Interviewer: What chemical problem does this site on mycoredoxin, from Actinomycetota, pose for a nanobody?

Designer: It mixes aromatic rings with polar side chains and exposed backbone. A binder has to cover the greasy parts while replacing the hydrogen bonds that the polar parts make with water.

Interviewer: The target sequence is: MRLAGDMSAFTMYTTPWCGFCFRLKGQLKREKIDFDEVNIEAQPDAAELVAKINNGNQTVPTLVFSDGSSMTNPSVREVTAKLATL

The starting nanobody is: QVQLVESGGGVVQPGRSLRLSCAASGFIFGVIPLGWYRQAPGKQRELVASILSITGTTNYADSVKGRFTISRDNSKNTMYLQMNSLKPEDTAVYYCATMIGSPGGVTIYWGQGTQVTVSS

Modelled complex:
């Protein structure tokens, strides 16, 4: 249960036209893993953050975890392994 | 290197027309999707029109349907947005964009933007 003031363990930066994003989101939802989603087409500041993570490229999906670490286009297994360390 | 350069913006009265151009380089123009986006002051950036690379299928935001037409000329590596019956609410910076897939993910490329101002 998420309450007011709680933050998700990570934010996923996406676009609507990203097949990798669609598949990863579906896999995470089947695993019942909650996350926040940000559409970088809509928010230029979010796109800049993604670019800083990815050597200047606005590459999606990009995940930013609560500890400040990030993953670009990970598998669902890589995400779950990371979450176990948080 | 992927480059997108917009042109054709300006200041016009309501009801008039403008045609935006997006000159593209550094990728195979007719193979990947292209789109026009706009951002008005204080608002999020929104998709205005898109054209799928191979099929040529177009999509439009509801607010511009029947007034705007996206097109492309593959021989010139240029995409266009014909904007007719312009309204003050069309005032925004207009960007062209493309998305290129690779094993590492999908990367978005944007132009620098061109200002369109519709005022009486």
């Amino acid at each position: 249960m998420r309450l007011a003031g709680d933050m998700s363990a990570f934010t996923m930066y996406t676009t609507p036209w990203c097949g990798f994003c669609f598949r990863l989101k579906g896999q995470l939802k089947r695993e019942k893993i909650d996350f926040d989603e940000v559409n970088i087409e809509a928010q230029p500041d979010a796109a800049e953050l993604v670019a800083k993570i990815n050597n200047g490229n606005q590459t999606v999906p990009t995940l930013v975890f609560s500890d400040g670490s990030s993953m670009t286009n990970p598998s669902v297994r890589e995400v779950t392994a990371k979450l176990a360390t948080l | 290197q992927v480059q997108l350069v917009e042109s054709g913006g300006g200041v016009v009265q309501p009801g008039r027309s403008l045609r935006l151009s997006c000159a593209a380089s550094g990728f195979i123009f007719g193979v990947i999707p292209l789109g026009w986006y706009r951002q008005a002051p204080g608002k999020q950036r929104e998709l205005v029109a898109s054209i799928l690379s191979i099929t040529g299928t177009t999509n439009y935001a509801d607010s511009v349907k029947g007034r705007f037409t996206i097109s492309r000329d593959n021989s010139k590596n240029t995409m266009y947005l014909q904007m007719n019956s312009l309204k003050p609410e069309d005032t925004a910076v207009y960007y062209c964009a493309t998305m290129i897939g690779s094993p590492g993910g999908v990367t978005i490329y944007w132009g620098q933007g061109t200002q369109v101002t519709v005022s009486s």

How do they meet?

Designer: Every complex here is a model, and every binding outcome a prediction rather than a measurement. The binder's CDR3 loop pairs with the backbone of target Gln58 and Val60, while its framework meets target Glu41 and nearby residues. Numbering is sequential along each chain, not by an antibody scheme.

Interviewer: What would you expect from histidine in place of binder Pro103 and glutamine in place of Gly105?

Designer: The proline's backbone hydrogen-bonds to target Asn73, and the glycine grazes target Phe20, Thr59, Val60 and Asn73. Expect much weaker binding than the start. No reliable complex emerges. Proline and glycine may both shape the loop, but their effects can't be separated here.

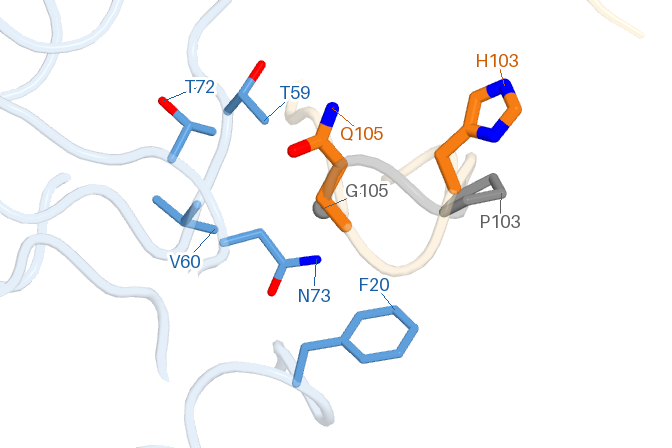
Histidine at 103 and glutamine at 105 near target Phe20 and Asn73, with old side chains gray, new ones orange and target residues blue. Only one of the repeated predictions is pictured each time, with dashes for its possible hydrogen bonds; the discussion ignores those that don't recur across predictions.

Interviewer: Is the mutant with phenylalanine in place of Met99 and threonine in place of Val106 a better binder?

Designer: The methionine rests against target Thr15 and Trp17, and the valine against target Cys18 and Phe20. The mutant is predicted to be on par with the start, which remains the current lead. Phenylalanine meets target Trp17 and Glu41, while threonine loses Phe20 but keeps Cys18 and the backbone bond to target Val60. The substitutions could be neutral or could offset each other.

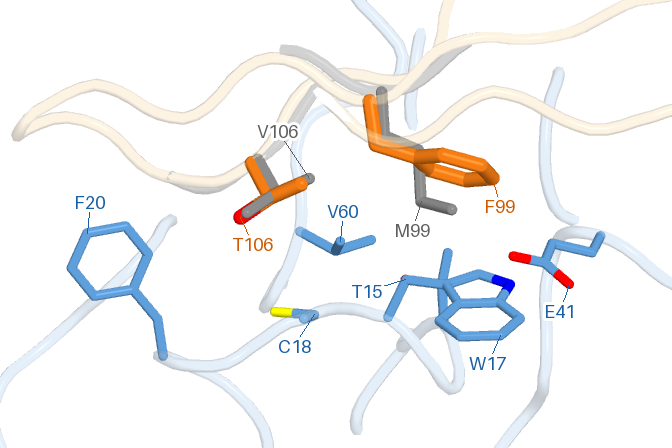
Phenylalanine at 99 and threonine at 106, with target Trp17, Cys18 and Phe20.

Interviewer: Leucine in place of Met99, with histidine in place of Pro103: stronger or weaker?

Designer: The original residues contact target Thr15, Trp17 and Asn73. Far weaker, by prediction, with no dependable binding arrangement. Histidine at 103 now appears in two poor mutants, which casts suspicion on it without isolating it.

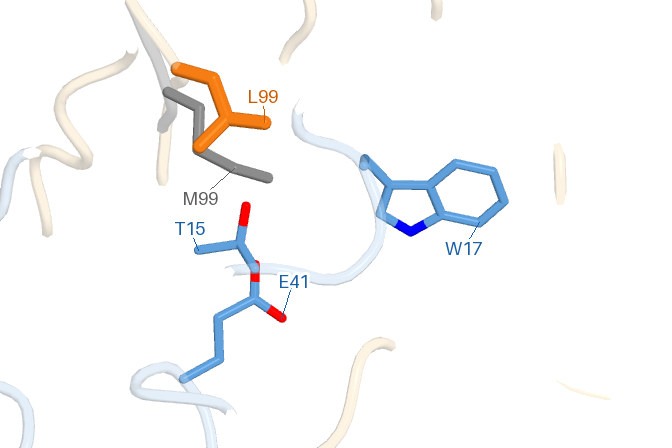
Leucine at 99, with target Thr15, Trp17 and Glu41.

Interviewer: Does the binder gain or lose affinity with isoleucine in place of Ser102 and asparagine in place of Thr107?

Designer: The serine brushes target Phe20, and the threonine hydrogen-bonds to target Thr59. It loses a great deal of predicted affinity. The complex is too uncertain for its contacts to explain why.

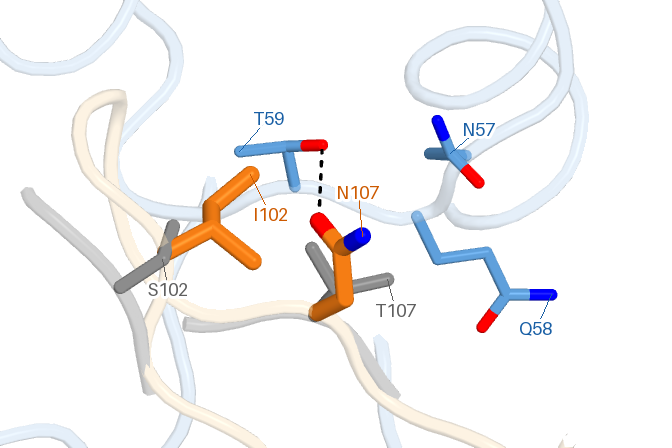
Isoleucine at 102 and asparagine at 107, with target Asn57, Gln58 and Thr59.

Interviewer: Is asparagine in place of Thr107 alone likely to strengthen binding?

Designer: That changes only the partner of target Thr59. No, it is predicted to weaken it. Asparagine still bonds to Thr59, so threonine's branched shape may matter too, perhaps by keeping the backbone extended. The loss is smaller than the double mutant's, suggesting that isoleucine at 102 adds harm there.

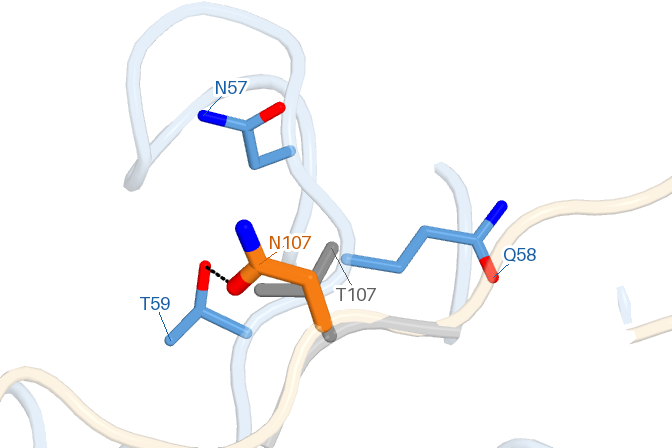
Asparagine at 107, with target Asn57, Gln58 and Thr59.

Interviewer: What would you expect from serine in place of Gly101?

Designer: The glycine has no lasting contact with the target. Expect stronger binding, probably, making this the current lead. Serine has no lasting contact either, so the interface doesn't explain the gain. It may restrict the loop's flexibility and lower the cost of adopting the bound shape.

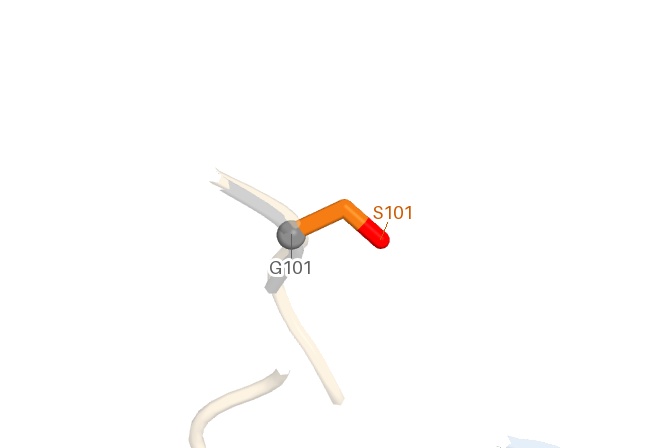
Serine at 101, with no target residue close enough to draw.

Interviewer: Keeping Ser101, do isoleucine in place of Gly105 and threonine in place of Val106 make a better binder?

Designer: The glycine skims the target around Thr59 and Val60, and the valine covers target Cys18 and Phe20. No, a far poorer one in the model, with no trustworthy fit. Since threonine at 106 is tolerated in another pairing, I suspect that position 105 lacks room for isoleucine.

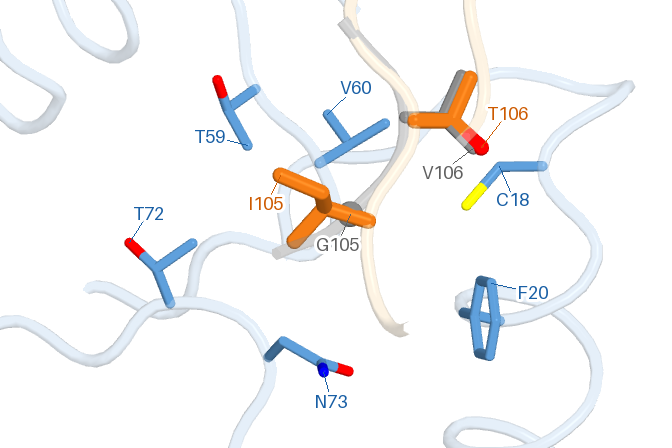
Isoleucine at 105 and threonine at 106, with target Phe20, Val60 and Asn73.

Interviewer: Stronger or weaker with threonine in place of Ile108?

Designer: The isoleucine nestles against target Thr15 and Ile40, and its backbone pairs with target Gln58. Much weaker than the current lead, the prediction says. The binder finds no convincing position, plausibly because a smaller, polar side chain covers that patch poorly.

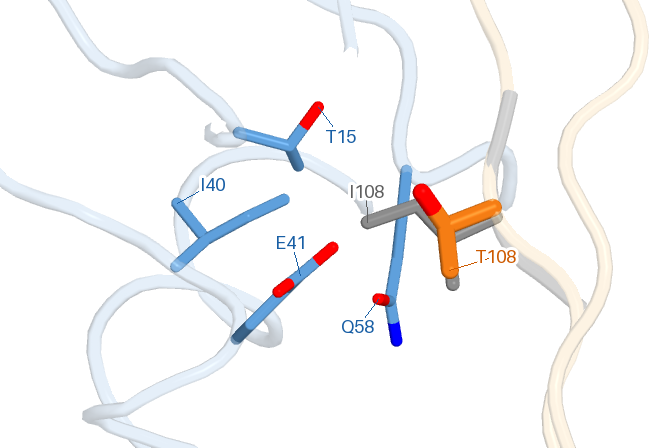
Threonine at 108, with target Thr15, Ile40 and Gln58.

Interviewer: Does tyrosine in place of Val106 gain or lose affinity?

Designer: The valine sits against target Cys18 and Phe20, beside its backbone bond to target Val60. Predicted affinity falls sharply, and no credible complex forms. The ring is probably too large for a spot where the backbones come so close.

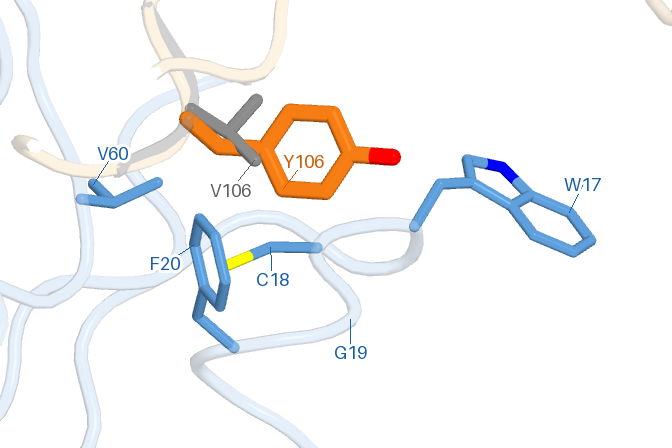
Tyrosine at 106, with target Cys18, Phe20 and Val60.

Interviewer: Are aspartate in place of Thr55 and tyrosine in place of Met99 likely to strengthen binding?

Designer: The threonine, in CDR2, makes no consistent contact, and in the current lead the methionine touches target Trp17. Yes, stronger binding is predicted, and both substitutions carry forward. Tyrosine lies against target Thr15 and Trp17 and hydrogen-bonds to target Glu41. Binder Ile108 shifts from target Thr15 and Ile40 to Glu41 and Gln58. Aspartate gains no steady contact, so tyrosine's ring and hydroxyl offer the likelier explanation, though neither substitution is tested alone.

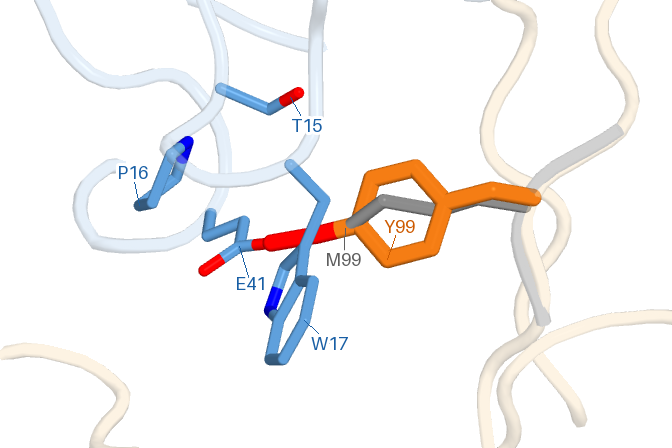
Tyrosine at 99, with target Thr15, Trp17 and Glu41.

Interviewer: What would you expect from serine in place of Val106?

Designer: The valine still covers target Cys18 and Phe20. Expect weaker binding than the current lead. Serine keeps the backbone bond to target Val60 but loses both packing contacts, suggesting that backbone pairing needs nonpolar bulk beside it.

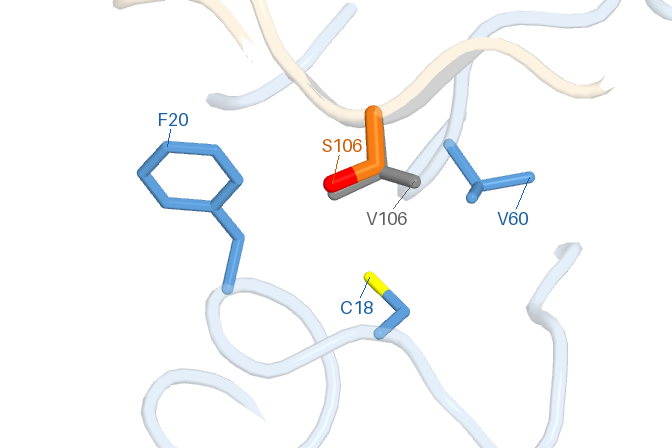
Serine at 106, with target Cys18, Phe20 and Val60.

Interviewer: Does isoleucine in place of Tyr109 give a better binder?

Designer: The tyrosine only brushes target Asn57. No, a poorer one is predicted. Isoleucine makes no sustained contact. So small a change at the interface explains little, and the ring may instead support the binder's own loop.

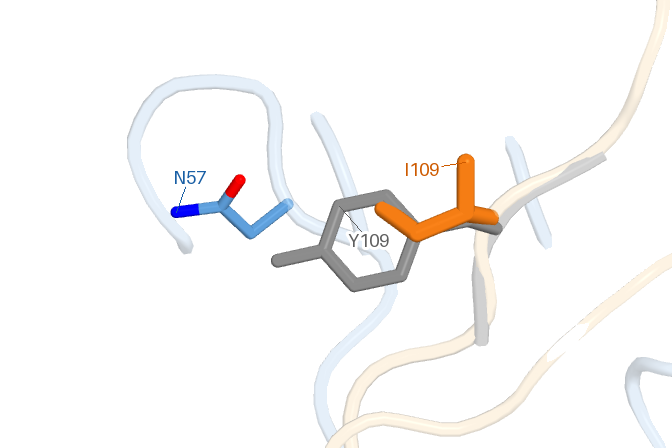
Isoleucine at 109, with target Asn57.

Interviewer: Pick the word for phenylalanine in place of Pro33: stronger or weaker?

Designer: This CDR1 proline has no regular contact with the target. Stronger, as modelled, and the mutant becomes the current lead. Phenylalanine reaches target Trp17, probably burying more of that large ring. The gain comes even though binder Gln44 loses its contact with target Ala42, and binder Arg45 its hydrogen bonds to the backbone of target Glu41 and Ala42.

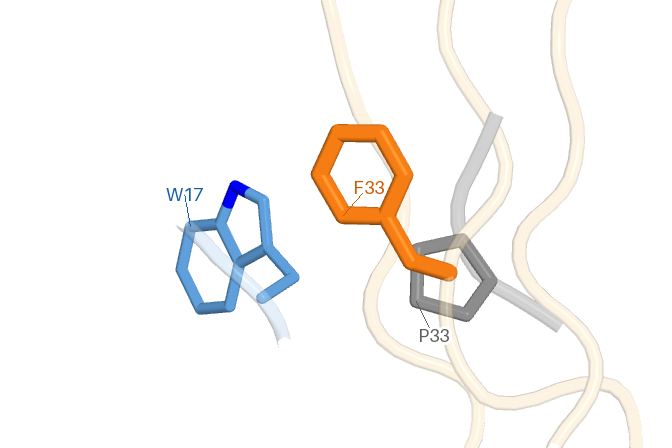
Phenylalanine at 33, with target Trp17.

Interviewer: With Phe33 retained, does tryptophan in place of Ile32 gain or lose affinity?

Designer: The isoleucine just reaches target Trp17. The mutant loses predicted affinity. Yet the new ring presses against Trp17, binder Tyr99 gains a hydrogen bond to target Thr15, and binder Trp110 gains packing against target Glu41. These contacts don't explain the loss, although the bulk might strain CDR1.

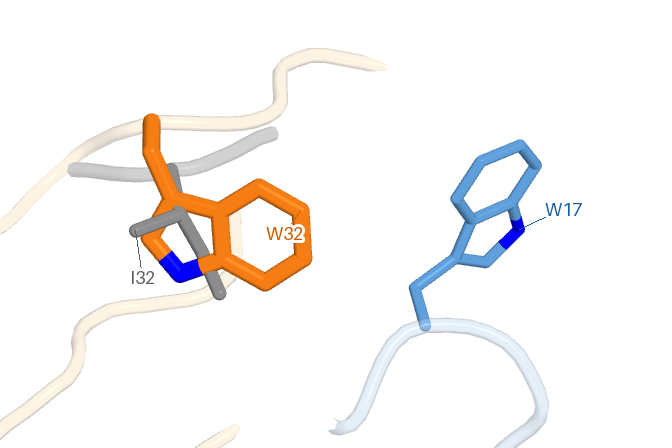
Tryptophan at 32, with target Trp17.

Interviewer: Is leucine in place of Val106 likely to strengthen binding?

Designer: The valine's packing partners remain target Cys18 and Phe20. No, the model has it weaker. Leucine keeps Cys18 and the backbone bond, but leans on target Val60 instead of Phe20. Both side chains are greasy, so shape seems to be the difference.

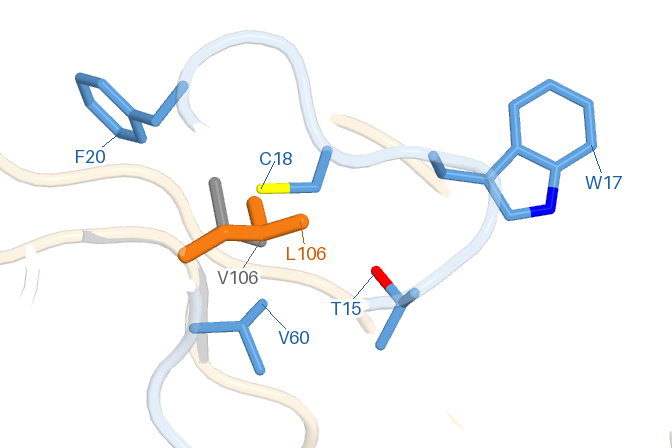
Leucine at 106, with target Cys18, Phe20 and Val60.

Interviewer: What would you expect from asparagine in place of Ile108 and glutamine in place of Tyr109?

Designer: In the current lead, the isoleucine is back against target Thr15 and Ile40, and the tyrosine grazes target Asn57. Expect far weaker binding. There is no reliable complex to inspect. Both positions also suffer when changed singly to other residues, so either polar replacement could contribute.

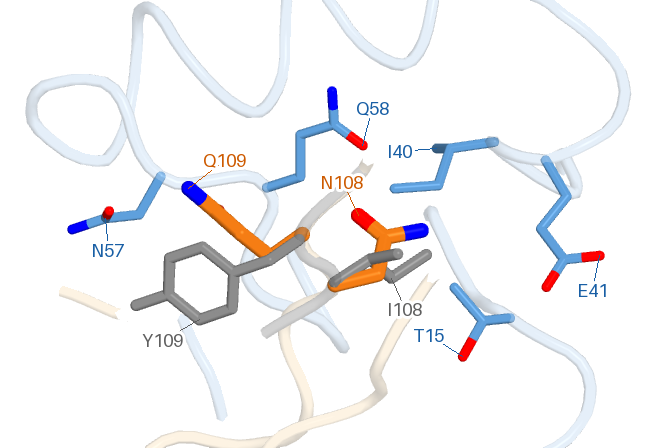
Asparagine at 108 and glutamine at 109, laid onto the earlier design's pose, with target Thr15, Ile40 and Asn57.

Interviewer: Is the mutant with leucine in place of Thr107 better than the current lead?

Designer: The threonine supplies the hydrogen bond to target Thr59. No, it is computed to be a much poorer binder. Leucine gives up that bond and rests on target Asn57, while binder Ile108 trades packing against target Ile40 for Gln58. Asparagine keeps the bond and costs less, albeit in the starting design, so both polarity and shape probably count.

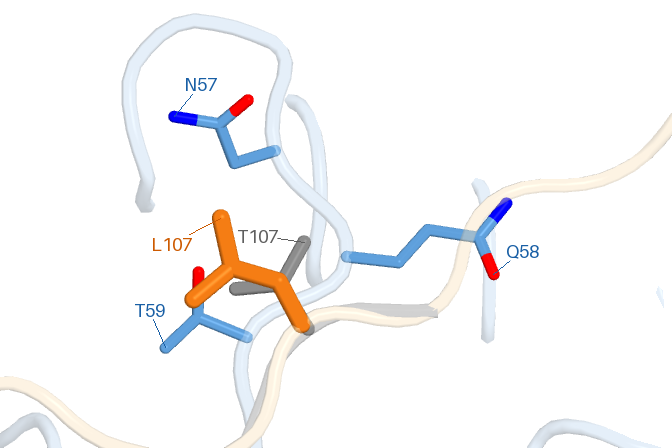
Leucine at 107, with target Asn57, Gln58 and Thr59.

Interviewer: Which design is best overall?

Designer: The one carrying Phe33, Asp55, Tyr99 and Ser101. It is predicted to bind far better than the start, with a confidently modelled interface. Its sequence is: QVQLVESGGGVVQPGRSLRLSCAASGFIFGVIFLGWYRQAPGKQRELVASILSIDGTTNYADSVKGRFTISRDNSKNTMYLQMNSLKPEDTAVYYCATYISSPGGVTIYWGQGTQVTVSS

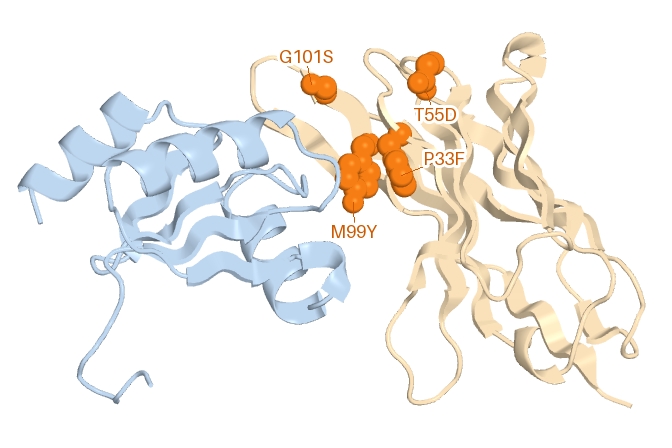
The whole final complex, with the target pale blue, the binder pale orange and side chains that differ from the start as orange spheres.

Interviewer: What does this target want from a binder?

Designer: The predictions favor a CDR3 that pairs its backbone with target Val60 and Gln58 and fits its side chains closely. That means compact, nonpolar valine at 106 for target Cys18 and Phe20, threonine at 107 to bond with target Thr59, and hydrophobic isoleucine at 108 for target Thr15 and Ile40. They also favor aromatic rings around target Trp17, where binder Phe33 and Tyr99 sit along with Leu52. Binder Tyr99 and Tyr37 hydrogen-bond to target Glu41, and binder Trp110 to target Gln58.

Within the binder's loop, they favor serine at 101 and keeping Tyr109, as well as Ser102, Pro103 and Gly105, though evidence for those three comes only from paired substitutions. They argue against serine or larger side chains at 106, asparagine or leucine at 107, polar residues at 108, and tryptophan at 32.